Design review of a minibinder against a TACK group retroviral aspartyl protease

The target was a retroviral aspartyl protease from the TACK group of archaea, possibly a single domain of the full protein. Its site combined a stretch of strand and loop with a helix bearing histidine, glutamate and arginine side chains.

Target sequence: MGFAKAKFRVVGDSDAFEGVALVDSGAWYTVIDEGLARQLGVKYTGLSVTLTLFSGHRIACREGIINSVTLEEKTAPSELVAVCSINESIKGLLKKQEVEDRLVIGVHTLERLGYAIDVVAHKLIESPGILMI

Starting binder, 94 residues: GKKIRRILIIDFSFPKKDEKAEEYEKLIKEFLDFLRKKFRELAPGNAVEDGDYLQYSGIFIVNNSSKLEEVKERVKKLREKGIRVRVFLIEREV

Co-folded model of the target and the binder:
Amino acid sequence: MGFAKAKFRVVGDSDAFEGVALVDSGAWYTVIDEGLARQLGVKYTGLSVTLTLFSGHRIACREGIINSVTLEEKTAPSELVAVCSINESIKGLLKKQEVEDRLVIGVHTLERLGYAIDVVAHKLIESPGILMI
Amino acid sequence: GKKIRRILIIDFSFPKKDEKAEEYEKLIKEFLDFLRKKFRELAPGNAVEDGDYLQYSGIFIVNNSSKLEEVKERVKKLREKGIRVRVFLIEREV
Repeated sequence: MGFAKAKFRVVGDSDAFEGVALVDSGAWYTVIDEGLARQLGVKYTGLSVTLTLFSGHRIACREGIINSVTLEEKTAPSELVAVCSINESIKGLLKKQEVEDRLVIGVHTLERLGYAIDVVAHKLIESPGILMI
Repeated sequence: GKKIRRILIIDFSFPKKDEKAEEYEKLIKEFLDFLRKKFRELAPGNAVEDGDYLQYSGIFIVNNSSKLEEVKERVKKLREKGIRVRVFLIEREV
């Protein structure tokens, strides 16, 4: 799969937001646009990160934490996110997919919600971006 | 050079109507307190509901990997009691 769509709900310190988001298996962090992050009240860890999104676009971001994330029917408390200024070209692509243009679900969140594997307890996948032990 | 940031994410879940739910919650909170003494906490382990389950999690910066062996042993004990525990160790260059 290149991409999927999923219903989501995110909760920050100040607000909650829900919709349908693109799921990008090539993005490590769930990405939240700076405007939406301000609305939610994201707490920042102080780390800056650079991400590569679904089209190969590289963007500079700030690592943050939201209070919970729900995809479809599964919820995880406290999730690491990347807060980025999503440019209009990327927002245009998201709008054409009829999904939220301020949030993209990444691999880390997927793995925590039901794709996070005790595979390590049985078999281990070793990768710089997928070390789940 | 580049330095590696190591993050431990640990998730716990159990059925909220389990007759042992109060015991599980107590054990999880004790384990999270243990982690707070060993590692820097990035996010609290507040509970959320996920259908019929309660979930807790914690996110910590791991500065000393030698302490992970005790974490693994404590995880094993929680699993033996019936608590679902998922452990994620994430490494990133920073």

All structures and changes in binding described here were computed, not measured in a laboratory. Each candidate was made from, and compared with, the best design so far, called the incumbent.

1. Isoleucine in place of Asp50, on the binder's third strand, underperformed in silico. The aspartate had rested against target Thr75, whereas the mutant could not be docked with confidence, leaving no contacts to interpret. The starting design remained the incumbent.

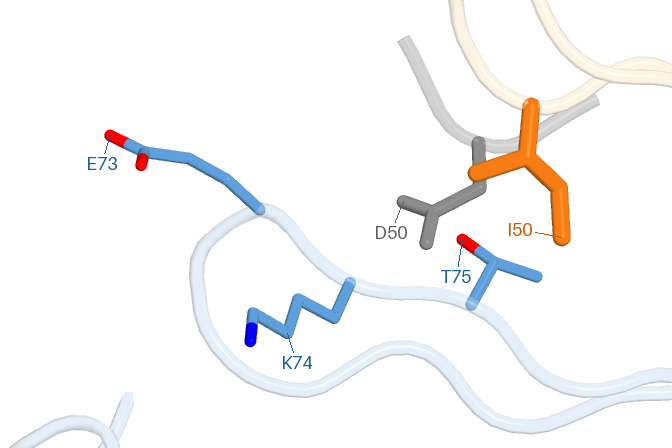
Isoleucine in place of binder Asp50 near target Glu73, Lys74 and Thr75, with the old side chain gray, the new one orange and target residues blue. Throughout, dashed lines are the polar contacts of just the one model drawn; only those that persist from model to model count as bonds in the text.

2. Methionine in place of Phe88, on the binder's fifth strand, came out ahead in the prediction and was kept. Phenylalanine had contacted only Arg112 of the target helix, while methionine also reached His108 and Glu111. A flexible chain probably fitted among these side chains better than a rigid ring.

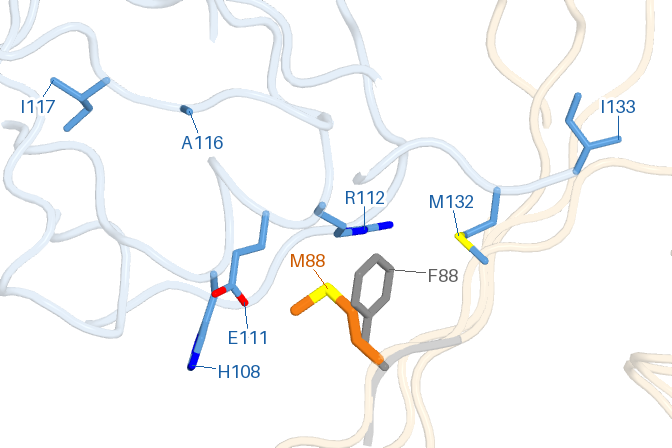
Methionine in place of binder Phe88, with target residues including His108, Glu111 and Arg112.

3. Phenylalanine in place of Ser57, on the binder's fourth strand, and tyrosine in place of Met88 were together predicted to be very harmful, and were dropped. Serine had lain against target Pro77 and hydrogen-bonded to Arg112, and methionine had lined the target helix. No reliable complex emerged, and either ring may have been too bulky.

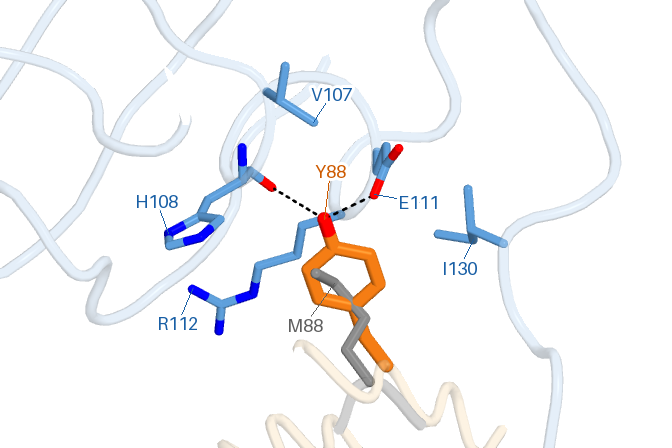
Tyrosine in place of binder Met88, with target residues including His108, Glu111 and Arg112.

4. Glycine in place of Ser57, with threonine in place of Val87 on the fifth strand, outperformed the incumbent in silico and replaced it. Glycine gave up the hydrogen bond to target Arg112 and only grazed Pro77. Threonine brushed target Met132, where valine had lacked a consistent partner, and binder Ile59 gained contact with target Glu79. Removing the serine side chain may have let the strand settle, but neither mutation was tested alone.

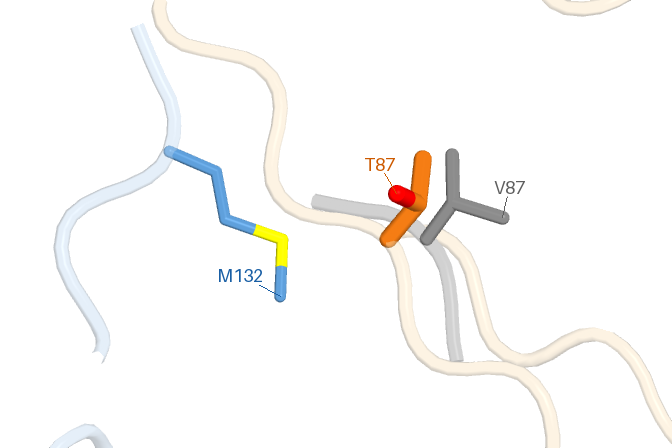
Threonine in place of binder Val87, beside target Met132.

5. Glutamate in place of Asp11, on the binder's first strand, and tyrosine in place of the terminal Val94 came out behind in the prediction and were discarded. Glutamate kept the salt bridge to target Arg112 and added contact with Pro77, while tyrosine met target Leu47 as valine had. However, binder Arg5 lost its packing against Leu47, and binder Ile9 against Arg112. The larger side chains may have displaced these neighbours.

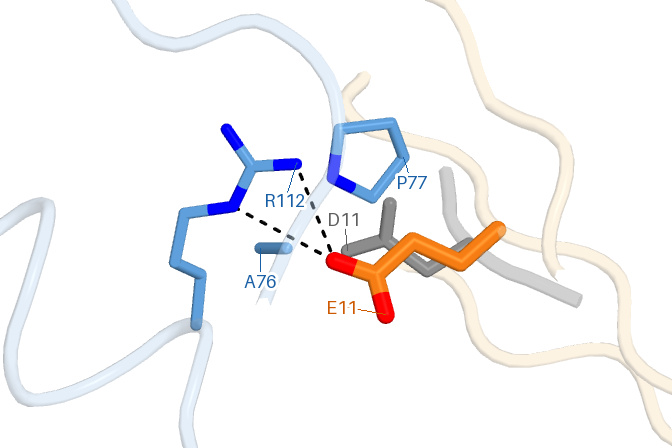
Glutamate in place of binder Asp11, with target Ala76, Pro77 and Arg112.

6. Glutamine in place of Ala43, on the binder's second strand, and lysine in place of Arg86, on the fifth, gave a design less likely to bind, by the model. Glutamine kept alanine's contact with target Ile65, reached target Lys43 and hydrogen-bonded to Asn67. Arginine had only skimmed the end of the target helix, whereas lysine hydrogen-bonded to the backbone of Glu111 and Arg112. Binder Leu42 and Val48 also gained packing, but two hydrogen bonds to the target backbone disappeared, from binder Pro44 to Ser78 and from binder Gln55 to Thr75. Those losses may have outweighed the gains, and the incumbent stayed.

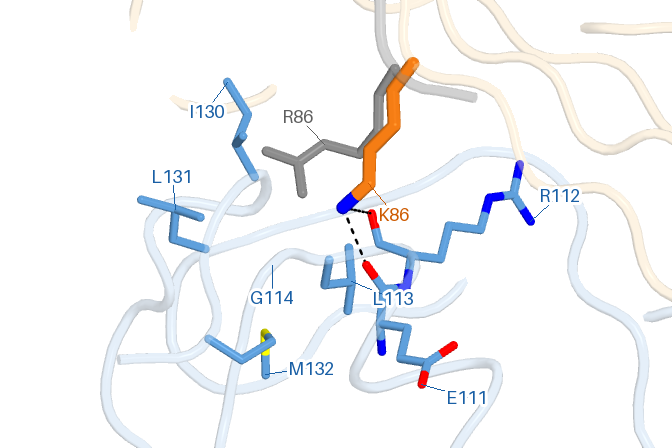
Lysine in place of binder Arg86, with target residues including Glu111, Arg112, Leu113 and Gly114.

7. Leucine in place of Ile59, on the fourth strand, was predicted to be harmless but no improvement, and was not kept. Both isomers packed against target Ser78 and Leu80, with leucine exchanging Glu79 for Ile65. The patch seemed to accept either hydrophobic shape.

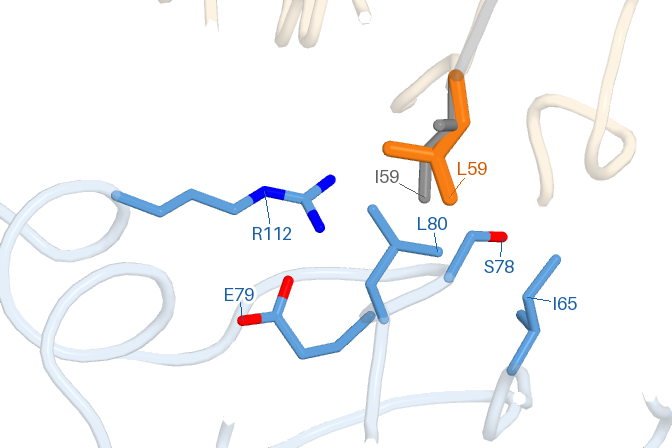
Leucine in place of binder Ile59, with target residues including Ile65, Ser78, Glu79 and Leu80.

8. Glutamate in place of Lys77, on the binder's second helix, performed about level with the incumbent in silico and was set aside. Neither side chain made lasting contact with the target, which probably explained why reversing the charge mattered so little.

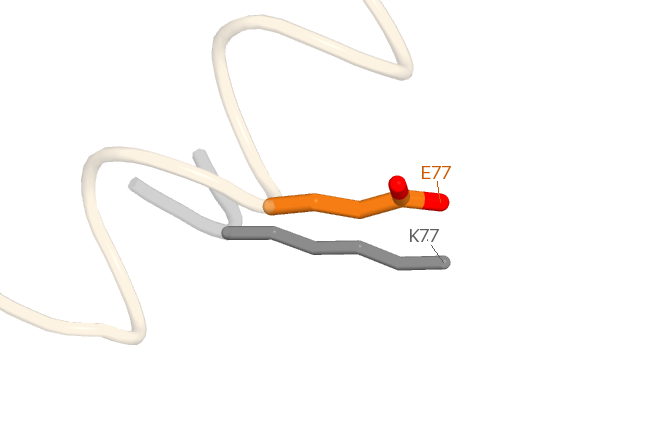
Glutamate in place of binder Lys77, with no target residue close enough to be drawn.

9. Valine in place of Gln55, on the fourth strand, with lysine in place of Arg86, came out ahead in the prediction and became the incumbent. Valine surrendered glutamine's hydrogen bond to the backbone of target Thr75 but still lay against Pro77, a nonpolar ring well suited to it. Lysine again replaced arginine's glancing contacts with packing on target Arg112 and hydrogen bonds to the backbone of Glu111 and Arg112, plausibly because its amine suited the free carbonyls at a helix end. The mutations could not be credited separately, but the contrast with candidate 6 cast suspicion on the glutamine at position 43 there.

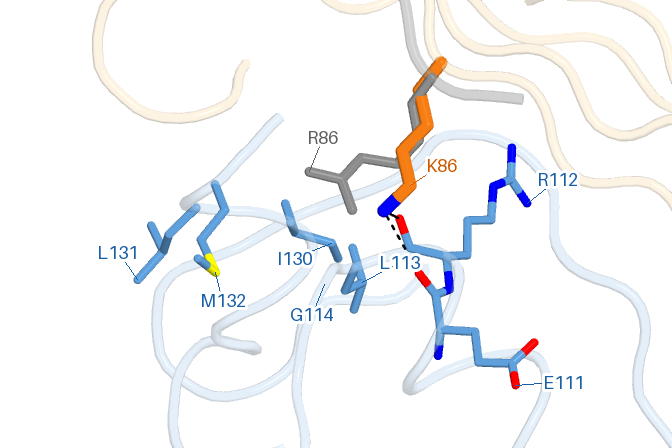
Lysine in place of binder Arg86, shown with target Glu111, Arg112 and neighbouring residues.

10. Histidine in place of Arg92, on the fifth strand, left the predicted binding about the same and was not adopted. Arginine had packed against target Trp28 and hydrogen-bonded to His108. Histidine met target Tyr29 instead, and binder Lys72 picked up target Ile133, apparently an even trade.

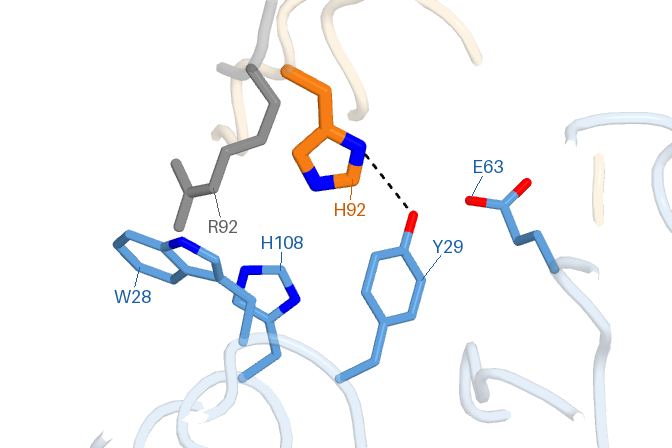
Histidine in place of binder Arg92, with target Trp28, Tyr29, Glu63 and His108.

11. Lysine in place of Asp50 underperformed badly in silico and was rejected. In the incumbent, aspartate hydrogen-bonded to the backbone of target Thr75. Lysine bonded to the backbone of Glu73 instead and lay along Glu73 and Lys74. It probably lost a specific anchor, since a carboxylate can accept a hydrogen bond from a backbone amide and a charged amine cannot.

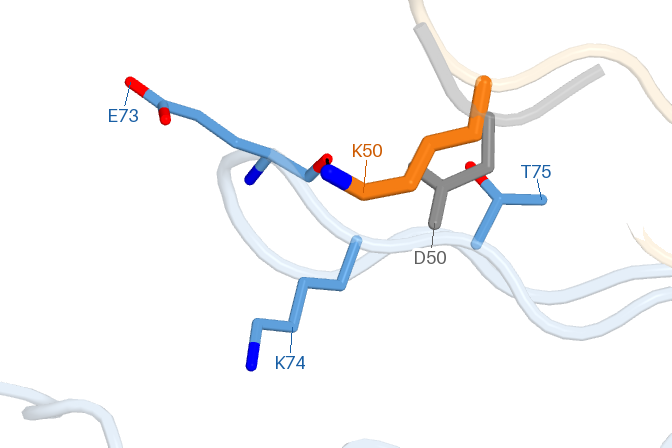
Lysine in place of binder Asp50, with target Glu73, Lys74 and Thr75.

12. Valine in place of Ala43 and threonine in place of Gly57 were jointly predicted to be harmful, so the incumbent stood. Valine still touched target Ile65. Threonine pressed on target Pro77, which glycine had hardly reached, and hydrogen-bonded to its backbone and to Arg112. Yet binder Pro44 lost its backbone bond to target Ser78, and binder Ile59 lost target Glu79 and Leu80. Added bulk at either position may have pushed the surfaces apart.

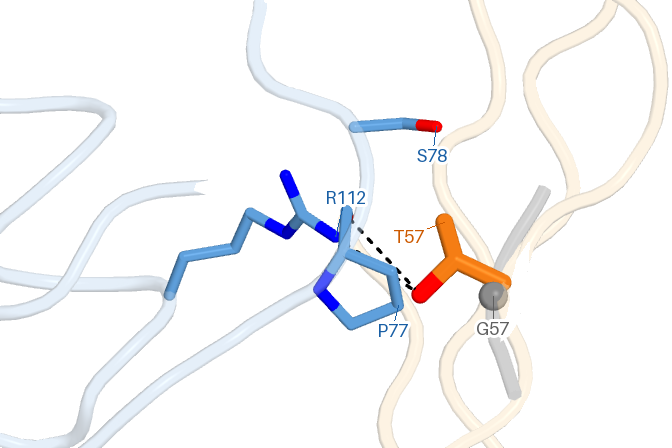
Threonine in place of binder Gly57, with target Pro77, Ser78 and Arg112.

13. Phenylalanine in place of Asp50, with lysine in place of Tyr53 on the fourth strand, came out far behind in the prediction and was discarded. The ring spread over target Glu73, Lys74 and Thr75 but could not reproduce aspartate's hydrogen bond. Binder Val48 also lost target Thr75, although binder Lys72 gained Ile133. Position 53 stayed clear of the target in both forms, making position 50 the likelier cause.

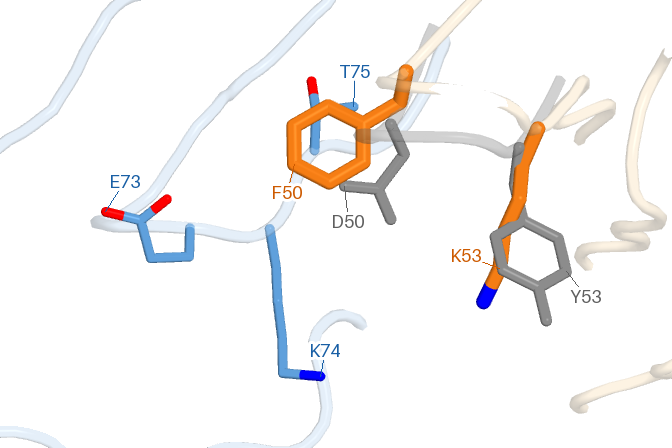
Phenylalanine in place of binder Asp50 and lysine in place of binder Tyr53, with target Glu73, Lys74 and Thr75.

14. Glutamine in place of Ala43, with lysine in place of Gly51 in a binder loop, was less likely to bind, by the model, and was dropped. Glutamine kept the contact with target Ile65, and lysine just reached target Glu73, where glycine had had no regular partner. The backbone bond from binder Pro44 to target Ser78 vanished again, as it had with each enlargement of Ala43.

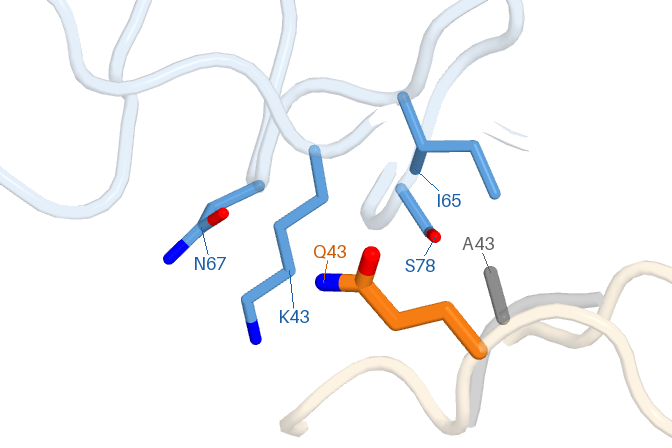
Glutamine in place of binder Ala43, with target Lys43, Ile65, Asn67 and Ser78.

15. Alanine in place of Arg5, on the first strand, and leucine in place of Asp50 were predicted to be very harmful, and neither was kept. Arginine had packed against target Leu47 and formed a salt bridge with Glu63, while aspartate had held the Thr75 backbone. With both polar groups gone, the binder found no dependable placement.

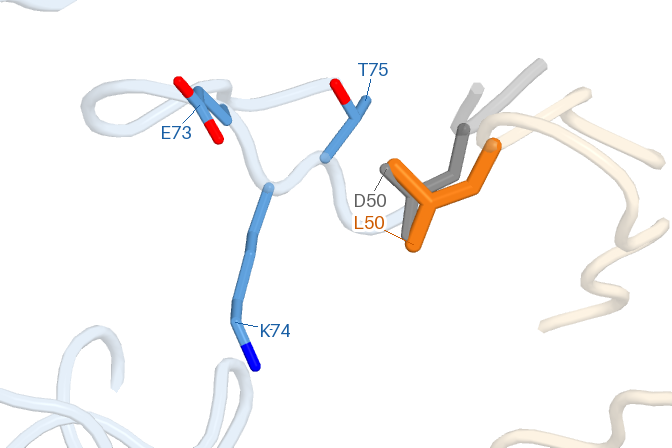
Leucine in place of binder Asp50, with target Glu73, Lys74 and Thr75.

16. Leucine in place of Arg5 and arginine in place of Gly57 underperformed severely in silico, leaving the incumbent unchanged. The complex was too uncertain to show contacts. Leucine could not have kept the salt bridge to target Glu63, and arginine may have crowded target Pro77 or been repelled by Arg112.

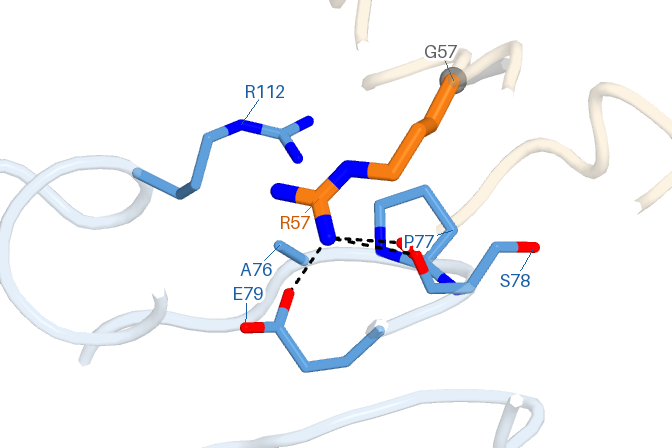
Arginine in place of binder Gly57, with target residues including Pro77, Ser78 and Arg112.

The best design was candidate 9, carrying Val55, Gly57, Lys86, Thr87 and Met88. It was far more likely to bind than the starting design, by the model, and its interface was predicted with confidence.

Final sequence: GKKIRRILIIDFSFPKKDEKAEEYEKLIKEFLDFLRKKFRELAPGNAVEDGDYLVYGGIFIVNNSSKLEEVKERVKKLREKGIRVKTMLIEREV

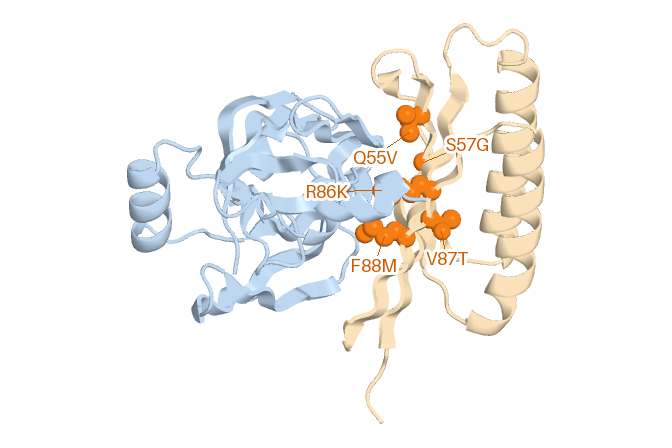
The whole final complex, with the target pale blue, the binder pale orange and the side chains that differ from the start as orange spheres.

Along the target's strand and loop, the predictions favored aspartate at binder position 50, bonded to the Thr75 backbone, since every replacement fared worse. They favored compact hydrophobic residues at binder positions 48 and 55 against target Pro77, and isoleucine or leucine at 59 against Leu80. On the target helix, they favored a flexible methionine at binder position 88, with Ile90 against His108. The best design also retained two salt bridges, binder Arg5 to target Glu63 and binder Asp11 to target Arg112.

With less certainty, because these mutations came in pairs, the predictions favored lysine at binder position 86 and the small residues Ala43 and Gly57. They argued against bulk at 43 and 57, an aromatic ring at 88, removal of Arg5, and extra contacts that cost the backbone bond between binder Pro44 and target Ser78.